# Substitutions in a minibinder against a polymerase beta nucleotidyltransferase domain-containing protein

The target was a polymerase beta nucleotidyltransferase domain-containing protein from Ignavibacteriota.

Target sequence: MQNKALNIINEINKVLEETYSDFKGIYFFGSQSKNINPIESDYDLALIFSRKIDRKFKNEIIDLIYGFDLKYEVVLDVKIFSESEIKNPITPFRRKIKNEGFFYGV

Starting binder sequence: MSEEEEEEEEEIDELWDMFYQYYSQYRKLYIRAKRSGSKDSKILLLLEAMIEKFKAYMKLLEDN

The predicted pose of the binder on its target:
């Protein structure tokens, strides 16, 4: 039933793993991960890397994800975190992703 | 890095986040307009322009 979301996530996971040696996986969170508001909801993803995340890298990832938005005609709302940022979640938002999200590792 | 430089970087990071939020919102509006069958090319063209505008703003905030 939620095969579209899993297909998109699996493809992103494969591309990021092939492109970045320090990519660790994807948290899928928000209403689509819980099947609460399936009509016109965004797919909320958190992408995890082991590097320090700066604005240049964020822009690079956003450009790559935009290609998936166009291909699948969806809205992928992404957050980009280091392992340390999600492992020790300082903010309530990061804590919610870690505790309630579904993780798809590499 | 001085305390003033750290504060400036935090402000730039916050501005980047704001631009990303607008970028994401305009993507959402664009998809909704297309799915609802909007044939008003002016609205779709404006939304595309806003998407590209905020992408450009995010790029300007790169630390080169």
């Amino acid at each position: 039933m939620q095969n579209k979301a899993l297909n998109i996530i699996n493809e992103i996971n494969k591309v990021l793993e092939e492109t970045y040696s320090d990519f660790k996986g994807i948290y899928f969170f928000g209403s689509q991960s819980k099947n609460i508001n399936p009509i016109e909801s965004d797919y909320d993803l958190a992408l995890i890397f082991s590097r320090k995340i700066d604005r240049k890298f964020k822009n690079e990832i956003i450009d790559l994800i935009y290609g998936f938005d166009l291909k699948y005609e969806v809205v992928l709302d992404v957050k980009i975190f280091s392992e340390s940022e999600i492992k020790n979640p300082i903010t309530p938002f990061r804590r919610k992703i870690k505790n309630e999200g579904f993780f798809y590792g590499v | 890095m001085s305390e003033e430089e750290e504060e400036e970087e935090e402000e730039i990071d916050e501005l980047w986040d704001m631009f990303y939020q607008y970028y994401s919102q305009y993507r959402k509006l664009y998809i909704r307009a297309k799915r609802s069958g909007s044939k008003d090319s002016k609205i779709l063209l404006l939304l595309e322009a806003m998407i590209e505008k905020f992408k450009a703003y995010m790029k300007l905030l790169e630390d080169n």

All structures, and every gain, loss or lack of change in binding, were computed rather than measured.

## Step 1: Y20G/E52M/K59A

With Y20G/E52M/K59A, the binder was predicted to bind more weakly than the starting design. Y20, on its first helix, had rested against target I62 and hydrogen-bonded to target D77 and the V78 backbone; glycine kept none of this. Binder E52 and K59, on the second helix, had only grazed the target. The missing tyrosine was therefore the likeliest cause, though it was not tested alone.

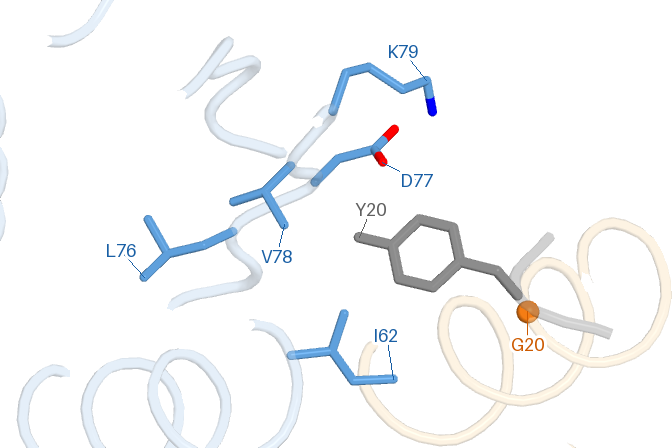
Y20G is shown with the old side chain in gray, the new residue in orange, and target I62, L76, D77, V78 and K79 in blue. Each close-up shows one of several predicted models, with close polar atoms joined by dashes; the description keeps to bonds found in a majority of the models.

## Step 2: I12V/K55E/K59Y

I12V/K55E/K59Y sent computed binding sharply down, and the variant could not be placed reliably. Binder I12 had leaned on target R55, while binder K55 had brushed target D63 and Y66, and binder K59 target N59. A glutamate near target D63 may have been repelled, but the three effects could not be separated.

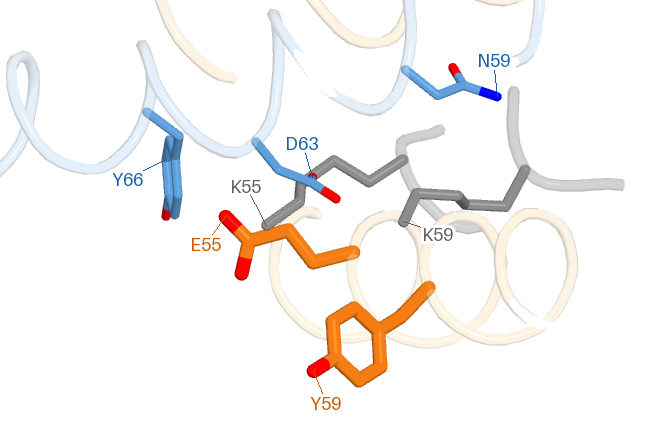
K55E and K59Y are laid onto the earlier pose, beside target N59, D63 and Y66.

## Step 3: W16Y

Computed binding went down with W16Y. On the binder's first helix, tryptophan had covered target R55, K58 and I62 and hydrogen-bonded to target N59. Tyrosine preserved the bond and most of the packing but no longer reached I62, and binder E62 stopped packing against N59. The smaller, more polar ring probably covered this patch less well.

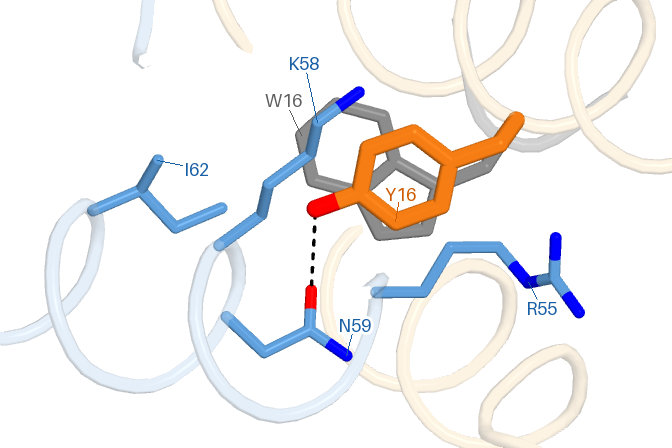
W16Y is shown with target R55, K58, N59 and I62.

## Step 4: W16F/R27V/M58F

W16F/R27V/M58F left computed binding about the same, so the starting design was retained. Unlike tyrosine, phenylalanine at binder position 16 still reached target I62. Valine at 27 gave up arginine's salt bridge to target D69 and hydrogen bond to the target L76 backbone, while F58 lay against target N59 in place of a backbone hydrogen bond. Binder Y30, R35 and K55 gained packing on target L70, E73 and Y66, respectively, which may have offset the polar losses.

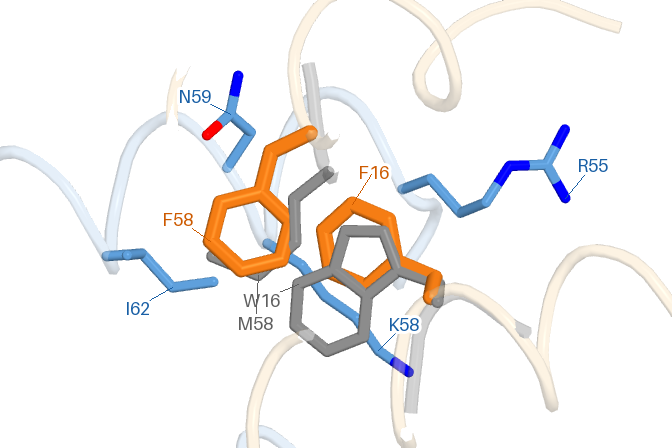
W16F and M58F are shown with target R55, K58, N59 and I62.

## Step 5: R27I

The R27I variant was predicted to bind far more weakly, with no dependable bound arrangement. From the first helix, arginine had stretched across target Y66 and V75 while bonding to target D69 and the L76 backbone. Isoleucine offers neither charge nor side-chain hydrogen bonds. Valine had the same shortcomings in step 4, where its companion substitutions may have compensated.

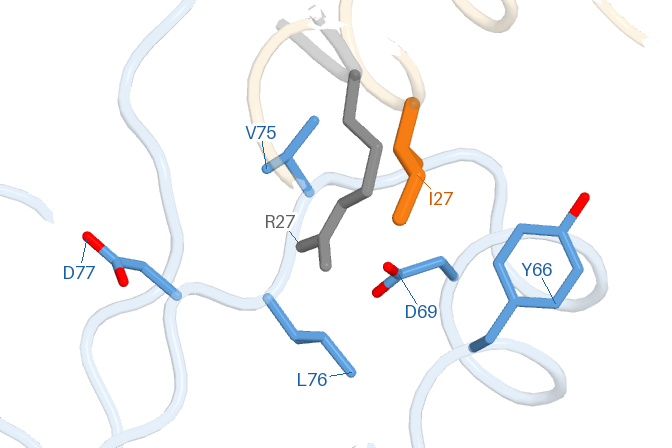
R27I is shown with target Y66, D69, V75, L76 and D77.

## Step 6: D13E/M58Y/K59R

Computed binding fell steeply with D13E/M58Y/K59R. Binder D13 had formed a salt bridge with target R55, binder M58 had a backbone hydrogen bond with target N59, and binder K59 had skimmed that same asparagine. The variant's placement was too uncertain to show which change did the harm.

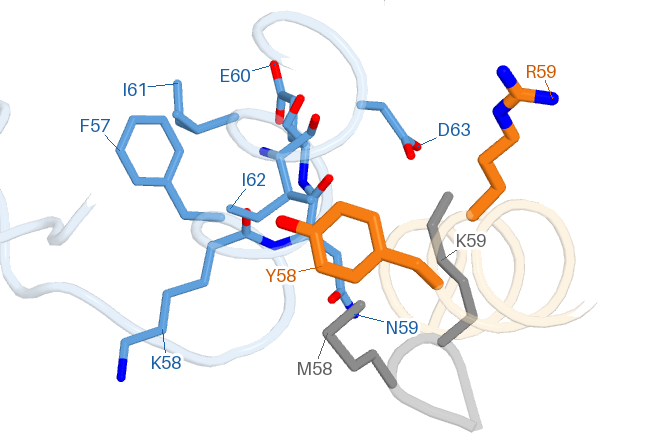
M58Y and K59R are laid onto the earlier pose, beside target residues F57 through D63.

## Step 7: L61E

L61E lowered computed binding greatly and left no trustworthy model of the complex. Binder L61, near the end of the second helix, had made a backbone hydrogen bond with target R55. Glutamate could in principle do likewise, so that contact did not explain the loss. The position may tolerate a negative charge poorly, despite the arginine nearby.

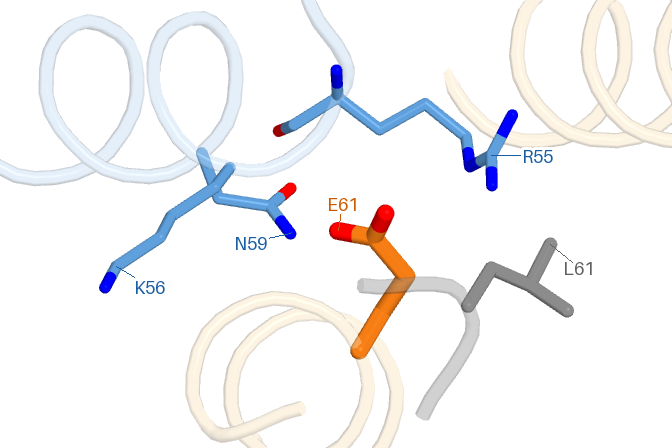
L61E is laid onto the earlier pose, beside target R55, K56 and N59.

## Step 8: I12L

With I12L, the binder was predicted to bind more tightly, and this became the best design so far. Leucine sat against target R55 just as isoleucine had. Further along the first helix, binder Y30 and R35 gained packing on target L70 and E73, while binder E62 lost its packing on target N59. Leucine favors helices more than the beta-branched isoleucine does, and may have helped this helix settle onto the target.

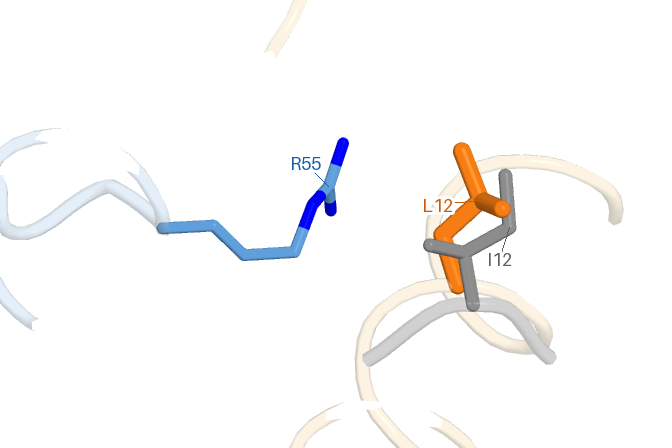
I12L is shown with target R55.

## Step 9: R27H/K28L/E62M

Added to the I12L design, R27H/K28L/E62M drove computed binding far down. H27 touched target Y66, D69 and V75 but lacked arginine's salt bridge and hydrogen bond. L28 stayed against target V75 without lysine's bridge to target D42, and M62, in the binder's tail, lost the hydrogen bond to target N59. New contacts, including a bridge from binder D17 to target K58, apparently could not repay these polar losses.

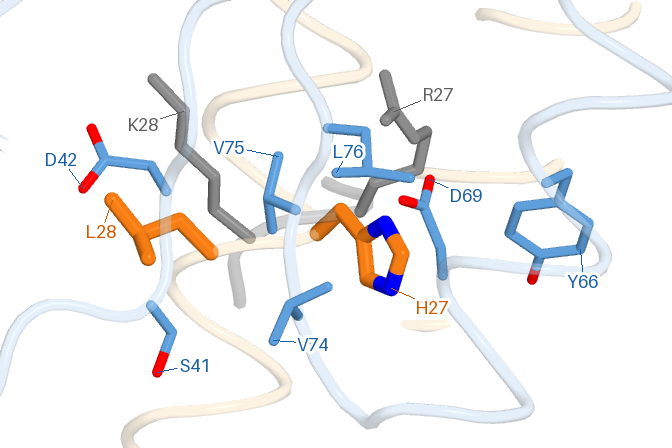
R27H and K28L are shown with target S41, D42, Y66, D69, V74, V75 and L76.

## Step 10: R27L/Y30V/E62L

The R27L/Y30V/E62L variant was predicted to bind much more weakly. Binder R27 had engaged target Y66, D69 and L76, Y30 had covered target L70, and E62 had met target K56 and N59. The binder now sat differently, and none of the replacements held a lasting contact. Aliphatic side chains seemingly could not preserve the original arrangement.

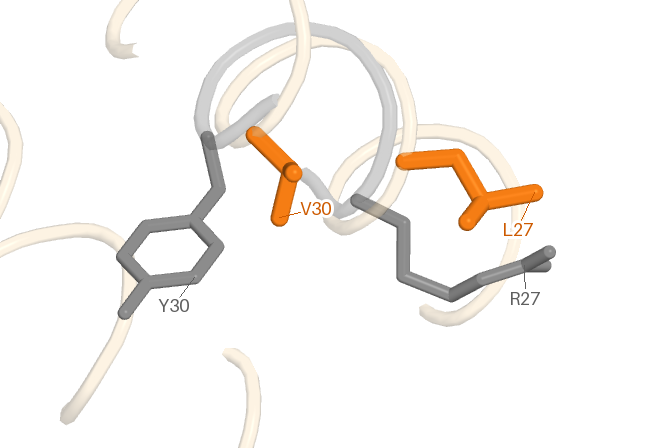
R27L and Y30V are shown with the old binder laid onto the new pose and no target residue close enough to draw.

## Step 11: L12M/D17A/R27G

A large drop in computed binding followed L12M/D17A/R27G, and the binder's position became uncertain. Its L12 had rested on target R55, and D17 had only brushed target K58. Glycine removed the side chain that bonded to target D69 and L76, and it also tends to destabilize helices. R27G was thus a plausible but unproven cause.

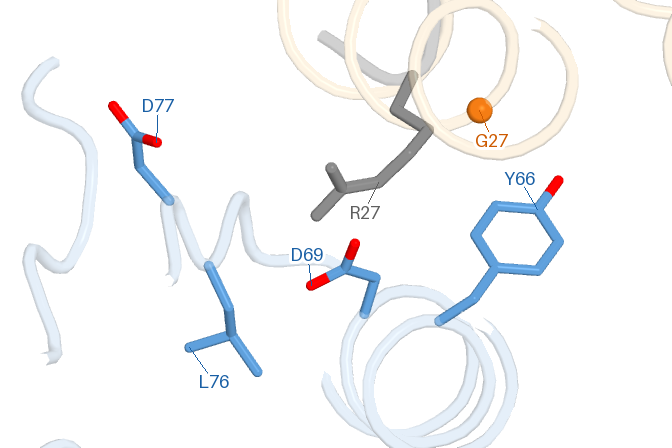
R27G is shown with target Y66, D69, L76 and D77.

## Step 12: W16Y/Y23W/E62W

Computed binding went down sharply with W16Y/Y23W/E62W. Binder Y16 again missed target I62, although W23 kept its own contact there and added target Y66. In the binder's tail, W62 stayed against target K56 but lost the hydrogen bond to target N59. The drop exceeded that for W16Y in step 3, suggesting that one or both new tryptophans added a cost.

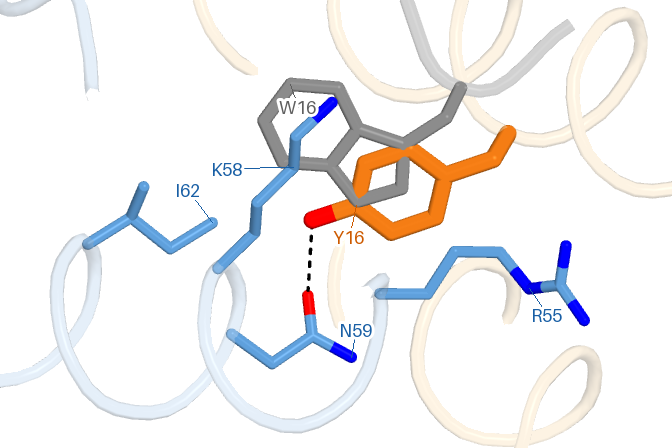
W16Y is shown beside target R55, K58, N59 and I62.

## Step 13: E48K

E48K made no appreciable difference to computed binding and was not kept. This second-helix glutamate had no persistent target partner, and lysine only grazed target Y66, while binder Y30 lost its packing on target L70. The position was probably too peripheral for a charge reversal to matter.

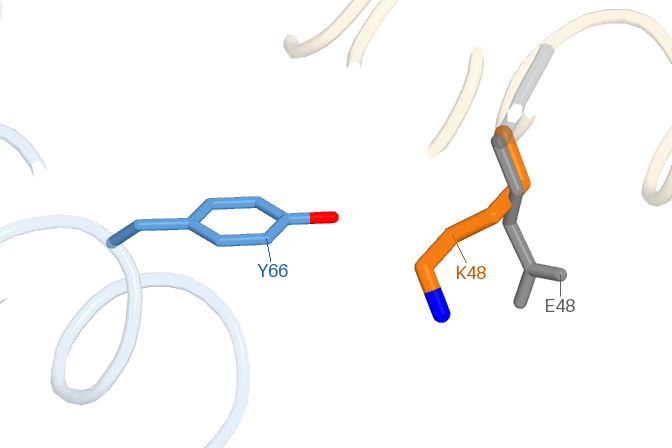
E48K is shown with target Y66.

## Step 14: Y23D/R35K/I51V

With Y23D/R35K/I51V, the binder was predicted to bind far more weakly and had no reliable placement. Its Y23, R35 and I51 had lain against target I62, E73 and Y66, respectively. Putting a charged aspartate beside the nonpolar I62 looked least favorable, but shortening the other two side chains could also have contributed.

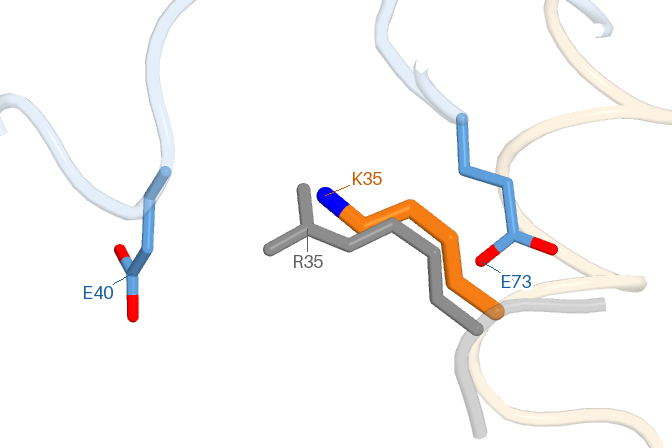
R35K is shown with target E40 and E73.

## Step 15: L61V

Computed binding held roughly steady with L61V, and the I12L design remained the best design so far. Valine preserved the backbone hydrogen bond with target R55, and binder E62 gained one there, while binder Y30 came off target L70. Set beside L61E, this suggested that a smaller nonpolar residue was easier to accommodate than an acidic one.

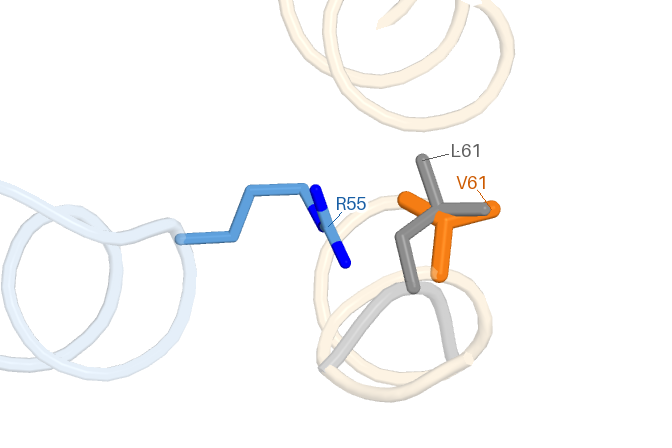
L61V is shown with target R55.

## Step 16: R27Y/I51V/L61F

R27Y/I51V/L61F brought computed binding down. Binder Y27 covered target Y66, D69 and V75 and hydrogen-bonded to the backbones of target D69 and V74, but arginine's salt bridge and bond to target L76 were gone. Binder V51 and F61 kept the earlier contacts with target Y66 and R55. Elsewhere, binder K34 gained a bridge to target E73, while binder Y30, I31 and R35 each lost some packing. The new contacts apparently fell short of the old.

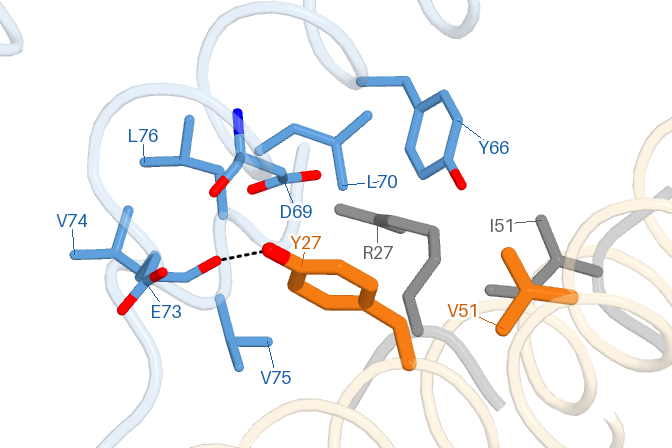
R27Y and I51V are shown with target Y66, D69, L70, E73, V74, V75 and L76.

## Step 17: W16Y

On the I12L background, the W16Y variant was predicted to bind more weakly. As in step 3, tyrosine kept the hydrogen bond to target N59 but lost target I62. Binder Y30 and R35 also lost packing, and binder K55 lost a salt bridge to target D63. The repeat supported the inference that reaching I62 mattered.

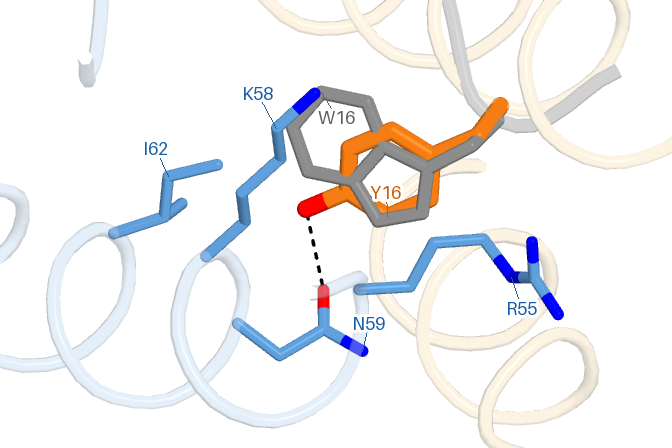
W16Y is shown among target R55, K58, N59 and I62.

## Step 18: K28R/K55A/D63P

Computed binding went up with K28R/K55A/D63P, and all three substitutions were kept. Binder R28 retained lysine's packing on target D42 and V75 and its salt bridge to D42. On the second helix, K55A removed a bridge to target D63, and in the binder's tail, D63P removed one to target R55. The contacts thus did not explain the gain. Arginine may pair better with aspartate, alanine favors helices, and proline may stiffen the tail, but none was tested alone.

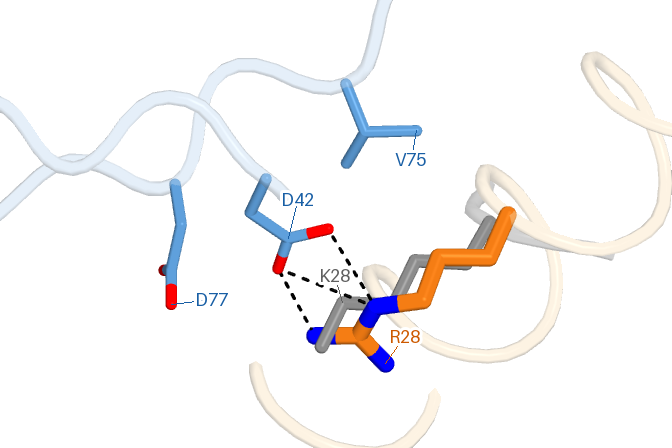
K28R is shown with target D42, V75 and D77.

## The resulting design: I12L/K28R/K55A/D63P

The best design overall carried I12L/K28R/K55A/D63P and was predicted to bind more tightly than the start, with a confidently modelled interface.

Final binder sequence: MSEEEEEEEEELDELWDMFYQYYSQYRRLYIRAKRSGSKDSKILLLLEAMIEKFAAYMKLLEPN

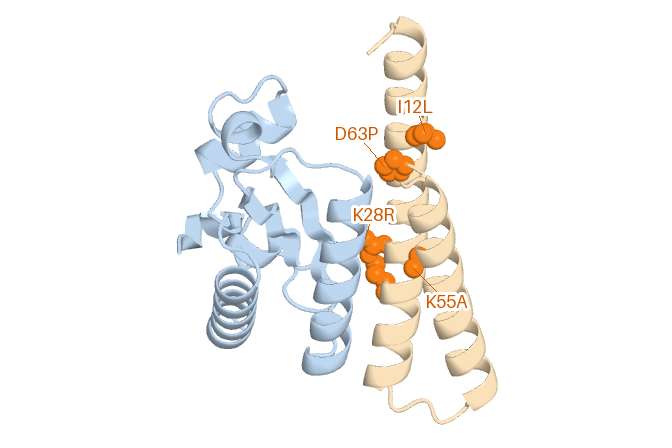
The whole final complex is shown with the target in pale blue, the binder in pale orange, and side chains that differ from the start as orange spheres.

## What this target wants from a binder

The predictions favored an interface carried mainly by the binder's first helix. At one end, leucine at 12 met target R55, with binder E9 and D13 supplying salt bridges. In the middle, aromatic residues at 16, 20 and 23 surrounded target I62, and Y20 also hydrogen-bonded to the target's strand. Tryptophan suited position 16, where phenylalanine was tolerated in one combination. Further along, arginines at 27 and 28 paired with target D69 and D42, while binder Y30 and I31 covered target L70 and E73 through V75. Support came from binder I51 against target Y66, a nonpolar residue at 61, and binder E62 bonding to target N59.

The predictions disfavored tyrosine at 16, isoleucine at 27 and glutamate at 61, each tested alone. Combinations that removed the ring at 20 or 23, or made position 62 hydrophobic, also fared poorly, and no variant lacking R27 improved computed binding. Salt bridges from binder positions 55 and 63, by contrast, appeared dispensable, at least alongside R28.